Biochemist: A phenylalanine on one of the target's helices sits among side chains from a nanobody's CDR1 and CDR3 loops. The target is a DUF6508 domain-containing protein from Pseudomonadota.

Target sequence: MRETEPNITDFDELLSYLPLLYASDFKPIRRWHGLKENDNLFCPHAEYEDIVIKFFETVARECWVDYVYSVKNVDKIIHDPQSIACATLGEIRALLTWCERGERFGDGHWGGVIEKGLVRNILLRLRELHPHGAQQDRR

Starting nanobody: EVQLVESGGGLVQPGGSLRLSCVGSGRFLNIYSAGWYRQAPGQEPEFLARIMLEDFTFYADSVKGRFTISRDLAKSTVYLQMDYLKPEDTAVYYCNAAFLETGEKAWGQGTQVTVSS

Computed backbone of the complex, before any changes:
Amino acid sequence: MRETEPNITDFDELLSYLPLLYASDFKPIRRWHGLKENDNLFCPHAEYEDIVIKFFETVARECWVDYVYSVKNVDKIIHDPQSIACATLGEIRALLTWCERGERFGDGHWGGVIEKGLVRNILLRLRELHPHGAQQDRR
Amino acid sequence: EVQLVESGGGLVQPGGSLRLSCVGSGRFLNIYSAGWYRQAPGQEPEFLARIMLEDFTFYADSVKGRFTISRDLAKSTVYLQMDYLKPEDTAVYYCNAAFLETGEKAWGQGTQVTVSS
Repeated sequence: MRETEPNITDFDELLSYLPLLYASDFKPIRRWHGLKENDNLFCPHAEYEDIVIKFFETVARECWVDYVYSVKNVDKIIHDPQSIACATLGEIRALLTWCERGERFGDGHWGGVIEKGLVRNILLRLRELHPHGAQQDRR
Repeated sequence: EVQLVESGGGLVQPGGSLRLSCVGSGRFLNIYSAGWYRQAPGQEPEFLARIMLEDFTFYADSVKGRFTISRDLAKSTVYLQMDYLKPEDTAVYYCNAAFLETGEKAWGQGTQVTVSS
């Protein structure tokens, strides 16, 4: 098995979303679709801003996906900002994967994890783990 | 087959409160997430609130501070507490749930909420 670990460019790309997703007045969901017009069932879905879509496409790349993914392990740290602030790179990959995959089970999930600040906390920790910083200021 | 039934809708005066319930038929002990949506005639659909595992919650800006989603897993029930209701909240309210073991989503048939003097 070959390493799929993120390199400096991968870090820089993902971290570039931090100021975009958390700009003042940014709203990740542009609008909702899917209506019951007669007796048809609802199929509502979120229409996201393009940068949200691009962010989660980046999160889904092989270097960021946690292939051993464990929902129970993520659940232990996801609600605790202090645990996120001390997360290892492996735990950050698990958190990112949890954020990305949740849209499959809950329309609007991507918007929620951005607005709740979960993505912000993950990216702030990822910035501390940046390989350039590790080379100059290893901790 | 899993079915969801909404209840608790009705007519209420502006400023009033209602609590909606969404009850699953059968046993729904493994709900991954549940949510509430609404639609008024001639309007686009609107996401309101969603509750995920470990009670991780999301709210639309239009209802933050007025609506609260919650659940009781022992009763397979999801709630939407609606306070300070306005005429603009008049709509049919729908719930949905996604189940961990199957990945299936189920939808209710809707319950009418009317906010009028």

Structural biologist: All structures and binding effects here are computed, not measured. Numbering runs sequentially along each chain, without an antibody scheme.

Biochemist: Does R50N+F56N improve or spoil the starting nanobody's binding?

Structural biologist: It is predicted to spoil it. In CDR2, R50 hydrogen-bonds to the target's D107 backbone, while F56 rests against target H79, W98, K116 and L118. Asparagines may be too short for these jobs, but the design has no reliable pose.

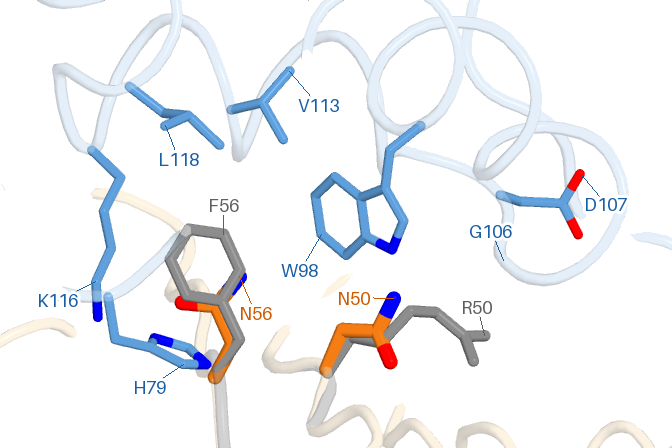
R50N+F56N overlaid on the earlier pose, with old side chains gray, new ones orange and target residues, including W98 and D107, blue. These views use one predicted model apiece and draw its polar contacts as dashes; the text follows the consensus of the predictions, so the two can differ.

Biochemist: Is S33Y+A98W better, worse or equivalent?

Structural biologist: A worse predicted binder. S33 in CDR1 hydrogen-bonds to the backbone of target F105, the helical phenylalanine, which A98 in CDR3 also touches. Two large rings could crowd it, though their placement is uncertain.

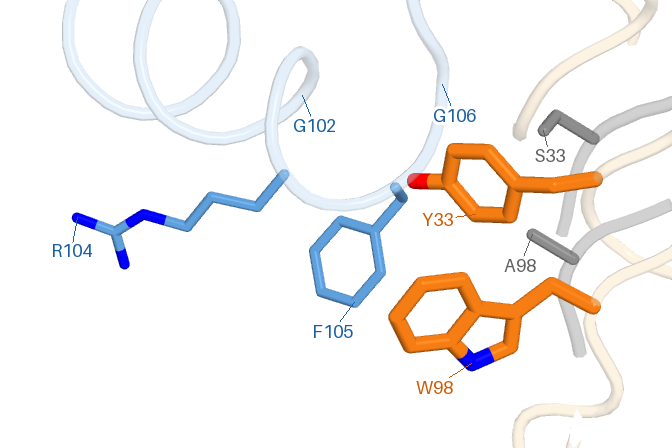
S33Y+A98W beside target R104, F105 and G106.

Biochemist: Does Y32H+F56N make it stick better?

Structural biologist: No, modelled binding worsens. Y32 in CDR1 lies against target F105, so both substitutions alter aromatic contacts. No dependable pose emerges, and their effects cannot be separated.

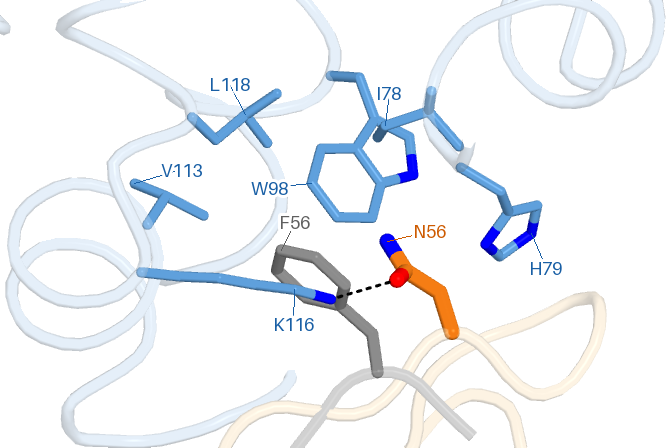
F56N near target H79, W98 and L118.

Biochemist: With R50Q+F58P, does binding go down?

Structural biologist: Yes, it is expected to drop. The design gives up the arginine and a CDR2 ring contacting target H109, G112 and V113. Proline might also distort the backbone, but the new geometry is unresolved.

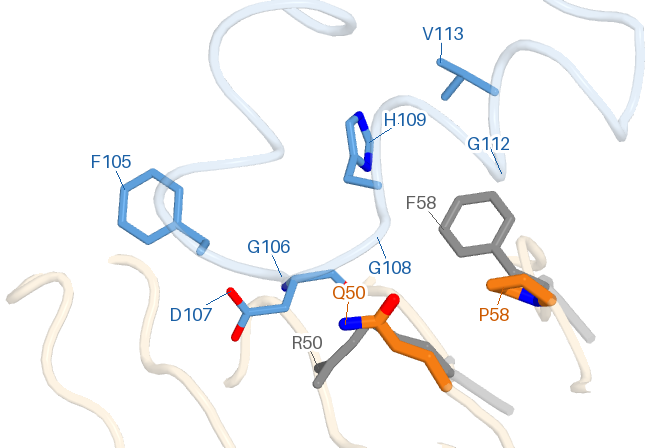
R50Q+F58P with target D107, H109 and G112.

Biochemist: Does S33V+L53D improve on the start?

Structural biologist: No, computed binding declines. Valine lacks serine's hydroxyl, and L53 in CDR2 only grazes target V71, D75 and H79. Aspartate there might repel D75, though no trustworthy pose confirms it.

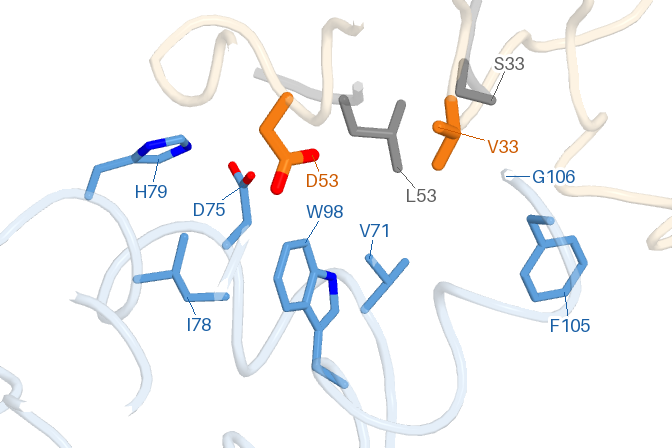
S33V+L53D with target V71, D75 and F105.

Biochemist: After G103E, does binding fall?

Structural biologist: No, predicted binding rises, making this the current lead. The CDR3 glycine hardly reaches target F105, whereas glutamate forms a salt bridge with target R104, a plausible source of the gain. Elsewhere, binder Y37 gains contact with target F42, and binder D61 loses its bridge to target K27.

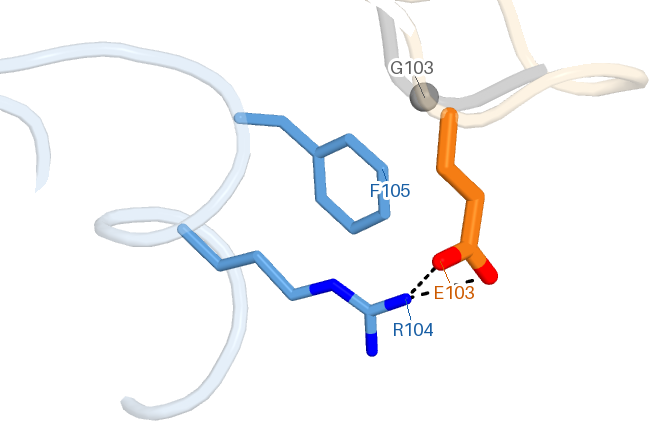
G103E beside target R104 and F105.

Biochemist: Does adding L53G+F58N help or hurt?

Structural biologist: It helps greatly in the prediction and becomes the current lead. Position 53 gives up packing against target V71, while N58 trades the ring's broader contacts for a hydrogen bond to the target's G112 backbone. Binder Y32 also gains a hydrogen bond to target W98. This design alone cannot apportion the credit.

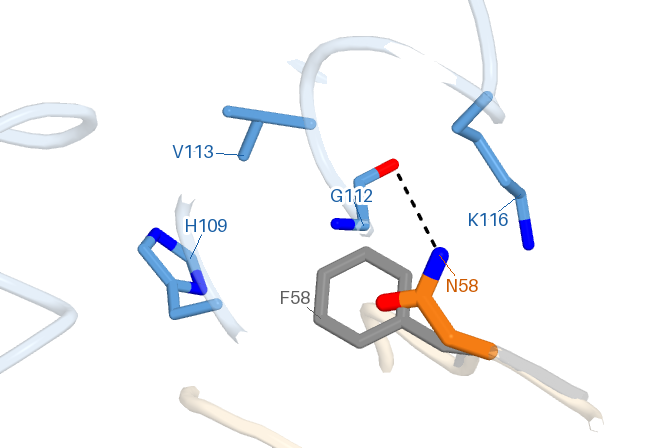
F58N with target H109, G112 and K116.

Biochemist: How does E54F+F56Y rate?

Structural biologist: A better predicted binder, so both substitutions carry forward. In CDR2, E54 puts a negative charge near target D75. F54 removes it and lies against target V74, D75, I78 and W98, while Y56 keeps most of the old ring's contacts. Less repulsion and more hydrophobic packing could explain the gain, but neither substitution is isolated.

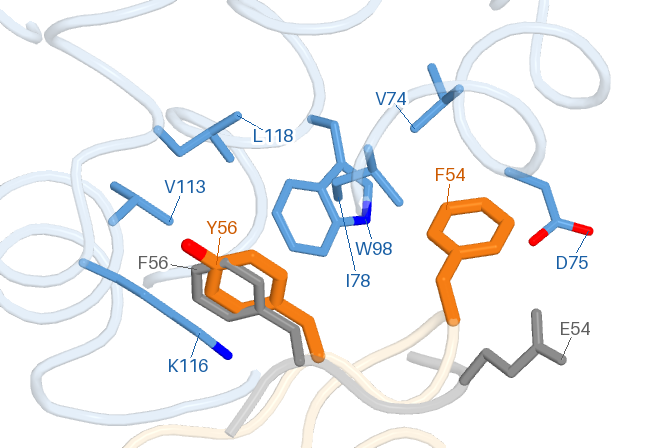
E54F+F56Y among target D75, I78, W98 and K116.

Biochemist: Does Y56M+T57I tighten binding?

Structural biologist: No, modelled binding is far worse. M56 keeps target I78, W98 and L118 but loses H79, V113 and K116. Binder position 57 retains its backbone hydrogen bond to target K116, so suspicion falls on the missing ring, without clearing isoleucine.

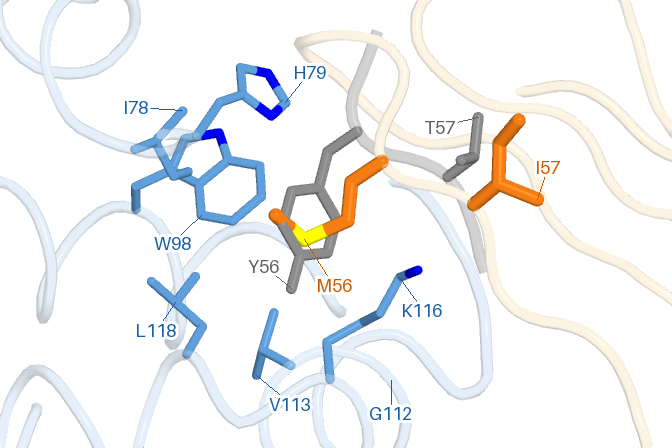
Y56M+T57I with target I78, W98 and K116.

Biochemist: If I introduce Y56R, does binding drop?

Structural biologist: Yes, sharply, by the prediction. Tyrosine occupies a largely hydrophobic patch bordered by target K116, where a flexible, positive side chain probably fits poorly. The new contacts cannot be assigned reliably.

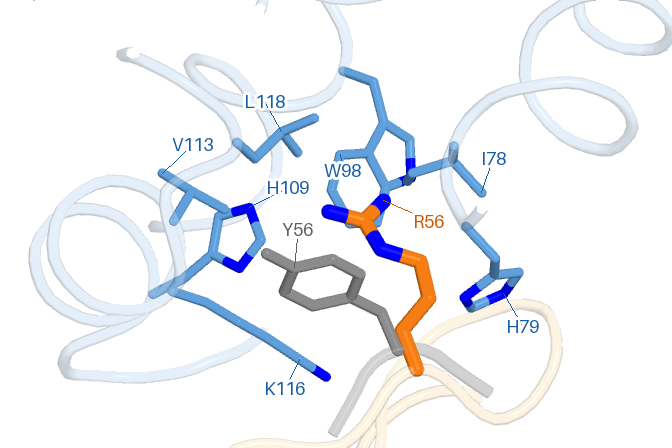
Y56R overlaid on the earlier pose, near target W98, K116 and L118.

Biochemist: Is Y56L an improvement over the current lead?

Structural biologist: No, expected binding declines steeply. Leucine reaches target I78, H79 and W98 but misses V113, K116 and L118, and binder R50 and M52 lose contacts too. Hydrophobicity alone seems insufficient without a ring's reach.

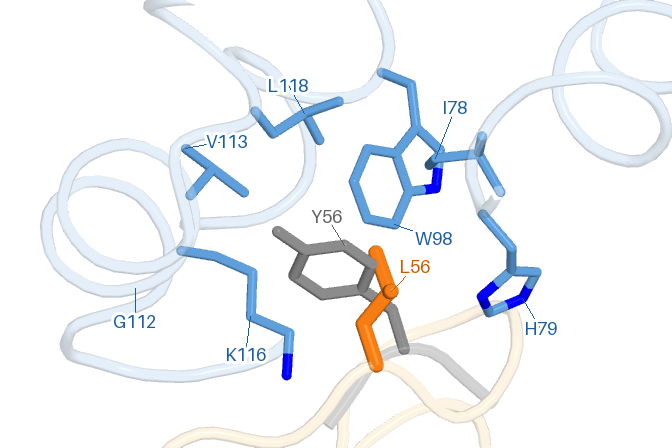
Y56L among target I78, H79, W98 and L118.

Biochemist: Does binding go down after R50G+Y56D?

Structural biologist: Yes, computed binding goes far down. Glycine cannot supply arginine's hydrogen bonds to the target backbone at D107 and G108, and aspartate offers charge to a hydrophobic patch. Either could matter, but there is no credible pose to consult.

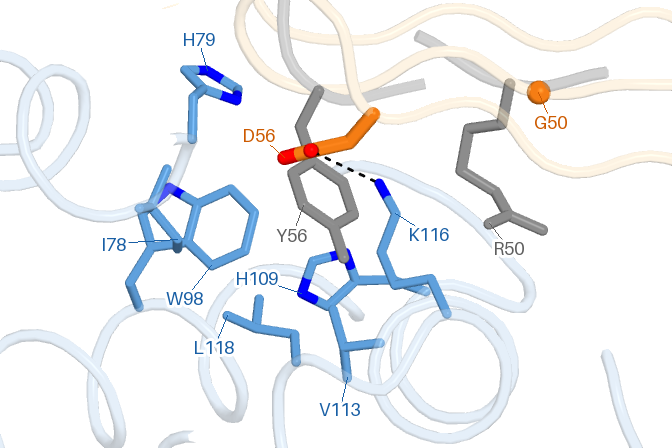
R50G+Y56D with target W98, H109 and K116.

Biochemist: Does N58F improve or spoil things?

Structural biologist: It spoils predicted binding badly. The restored ring touches target H109, G112, V113 and K116, yet the hydrogen bond to G112 disappears, as do binder R50's bonds to target D107 and G108. This reversal isolates position 58, suggesting that asparagine both bonds to the target and lets R50 settle.

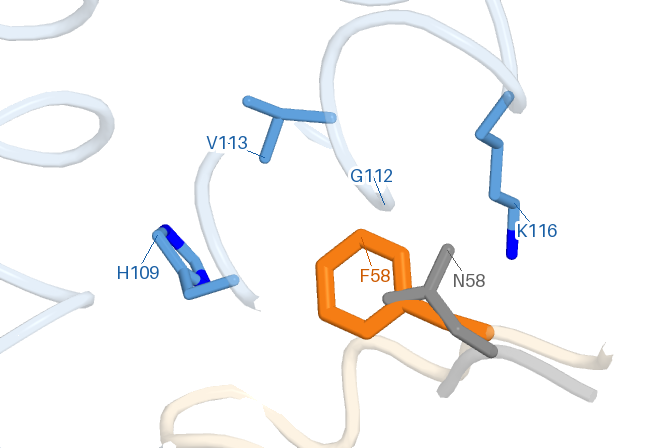
N58F beside target H109, G112 and V113.

Biochemist: And Y56F+N58F: better, worse or equivalent?

Structural biologist: Far worse, as modelled. F56 keeps all of tyrosine's partners, but the bonds from binder N58 to target G112 and binder R50 to target G108 vanish again. N58F alone is very costly, so this says little about tyrosine's hydroxyl.

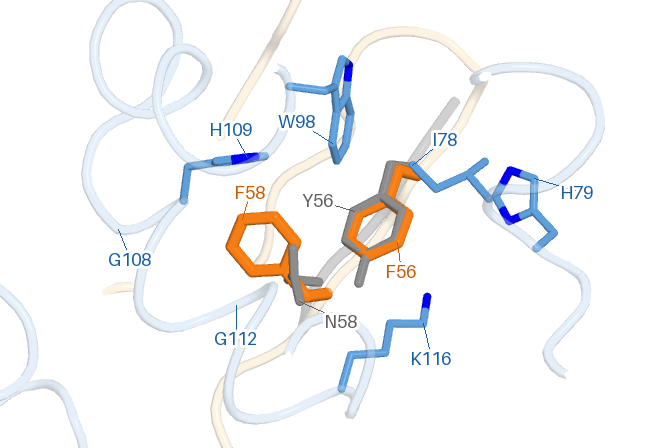
Y56F+N58F with target W98, G108 and G112.

Biochemist: Does Y32W+Y56H make it stick better?

Structural biologist: No, predicted binding is much weaker. Tryptophan adds bulk where binder Y32 meets target W98 and F105, while histidine offers a smaller, more polar ring at 56. With the pose uncertain, either could be responsible.

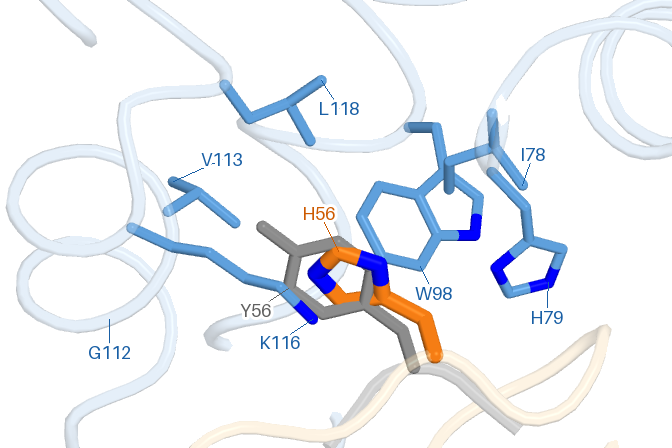
Y56H near target H79, W98 and V113.

Biochemist: With G53W, does binding drop?

Structural biologist: Yes, a large drop is predicted. Glycine merely brushes target W98, so there is little contact to lose. Tryptophan may crowd the interface or reshape CDR2, though it cannot be placed with confidence.

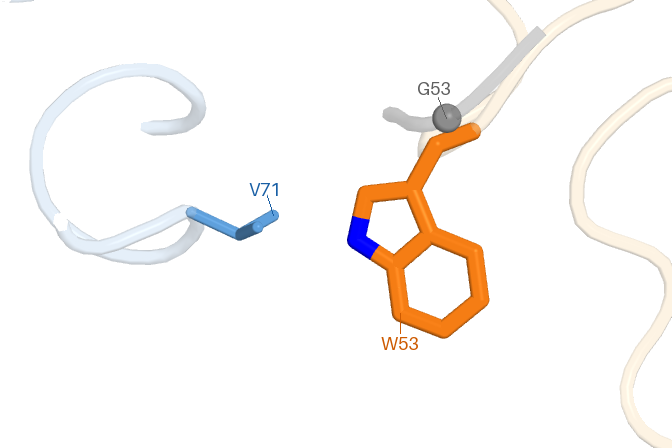
G53W with target V71.

Biochemist: Does Y32A improve on the current lead?

Structural biologist: No, computed binding is on a par, so Y32 stays. Alanine loses the hydrogen bond to target W98 but still touches target F105, and binder E103 regains a salt bridge to target R104 that the current lead lacks. The hydrogen bond may be dispensable, or its loss offset.

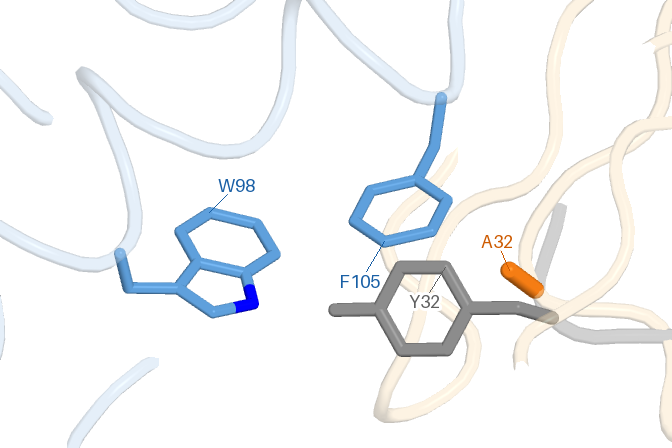
Y32A beside target W98 and F105.

Biochemist: Which design is best overall?

Structural biologist: L53G+E54F+F56Y+F58N+G103E, predicted to bind far better than the start, with a confidently modelled interface.

Its sequence: EVQLVESGGGLVQPGGSLRLSCVGSGRFLNIYSAGWYRQAPGQEPEFLARIMGFDYTNYADSVKGRFTISRDLAKSTVYLQMDYLKPEDTAVYYCNAAFLETEEKAWGQGTQVTVSS

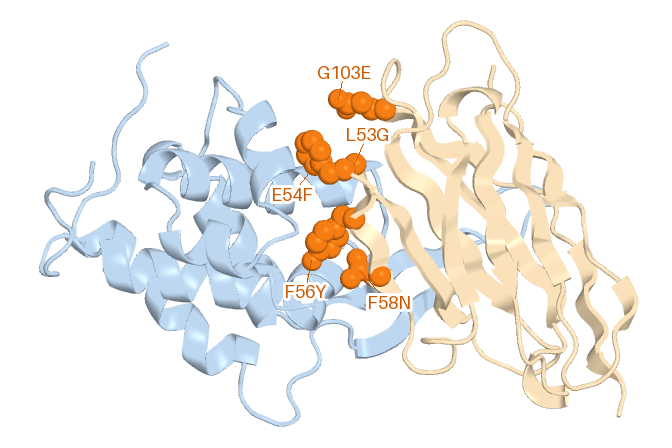
The final complex, with the target pale blue, the binder pale orange and side chains differing from the start as orange spheres.

Biochemist: What does this target want from a binder?

Structural biologist: The predictions favor a CDR2 that pairs aromatic packing with hydrogen bonds to the target's backbone. Binder F54 and Y56 cover the patch around target I78 and W98, while binder R50 and N58 bond to target D107, G108 and G112. Glycine suits position 53. Small S33 and A98 flank target F105, glutamate at 103 helps near target R104, and framework aromatics cover target W32, F42 and P44. Binder position 32 tolerates alanine.

The clearest things to avoid are leucine or arginine at 56, phenylalanine at 58 and tryptophan at 53. Paired substitutions also argue, less firmly, against replacing R50, enlarging 33 and 98, or leaving an acidic side chain beside target D75.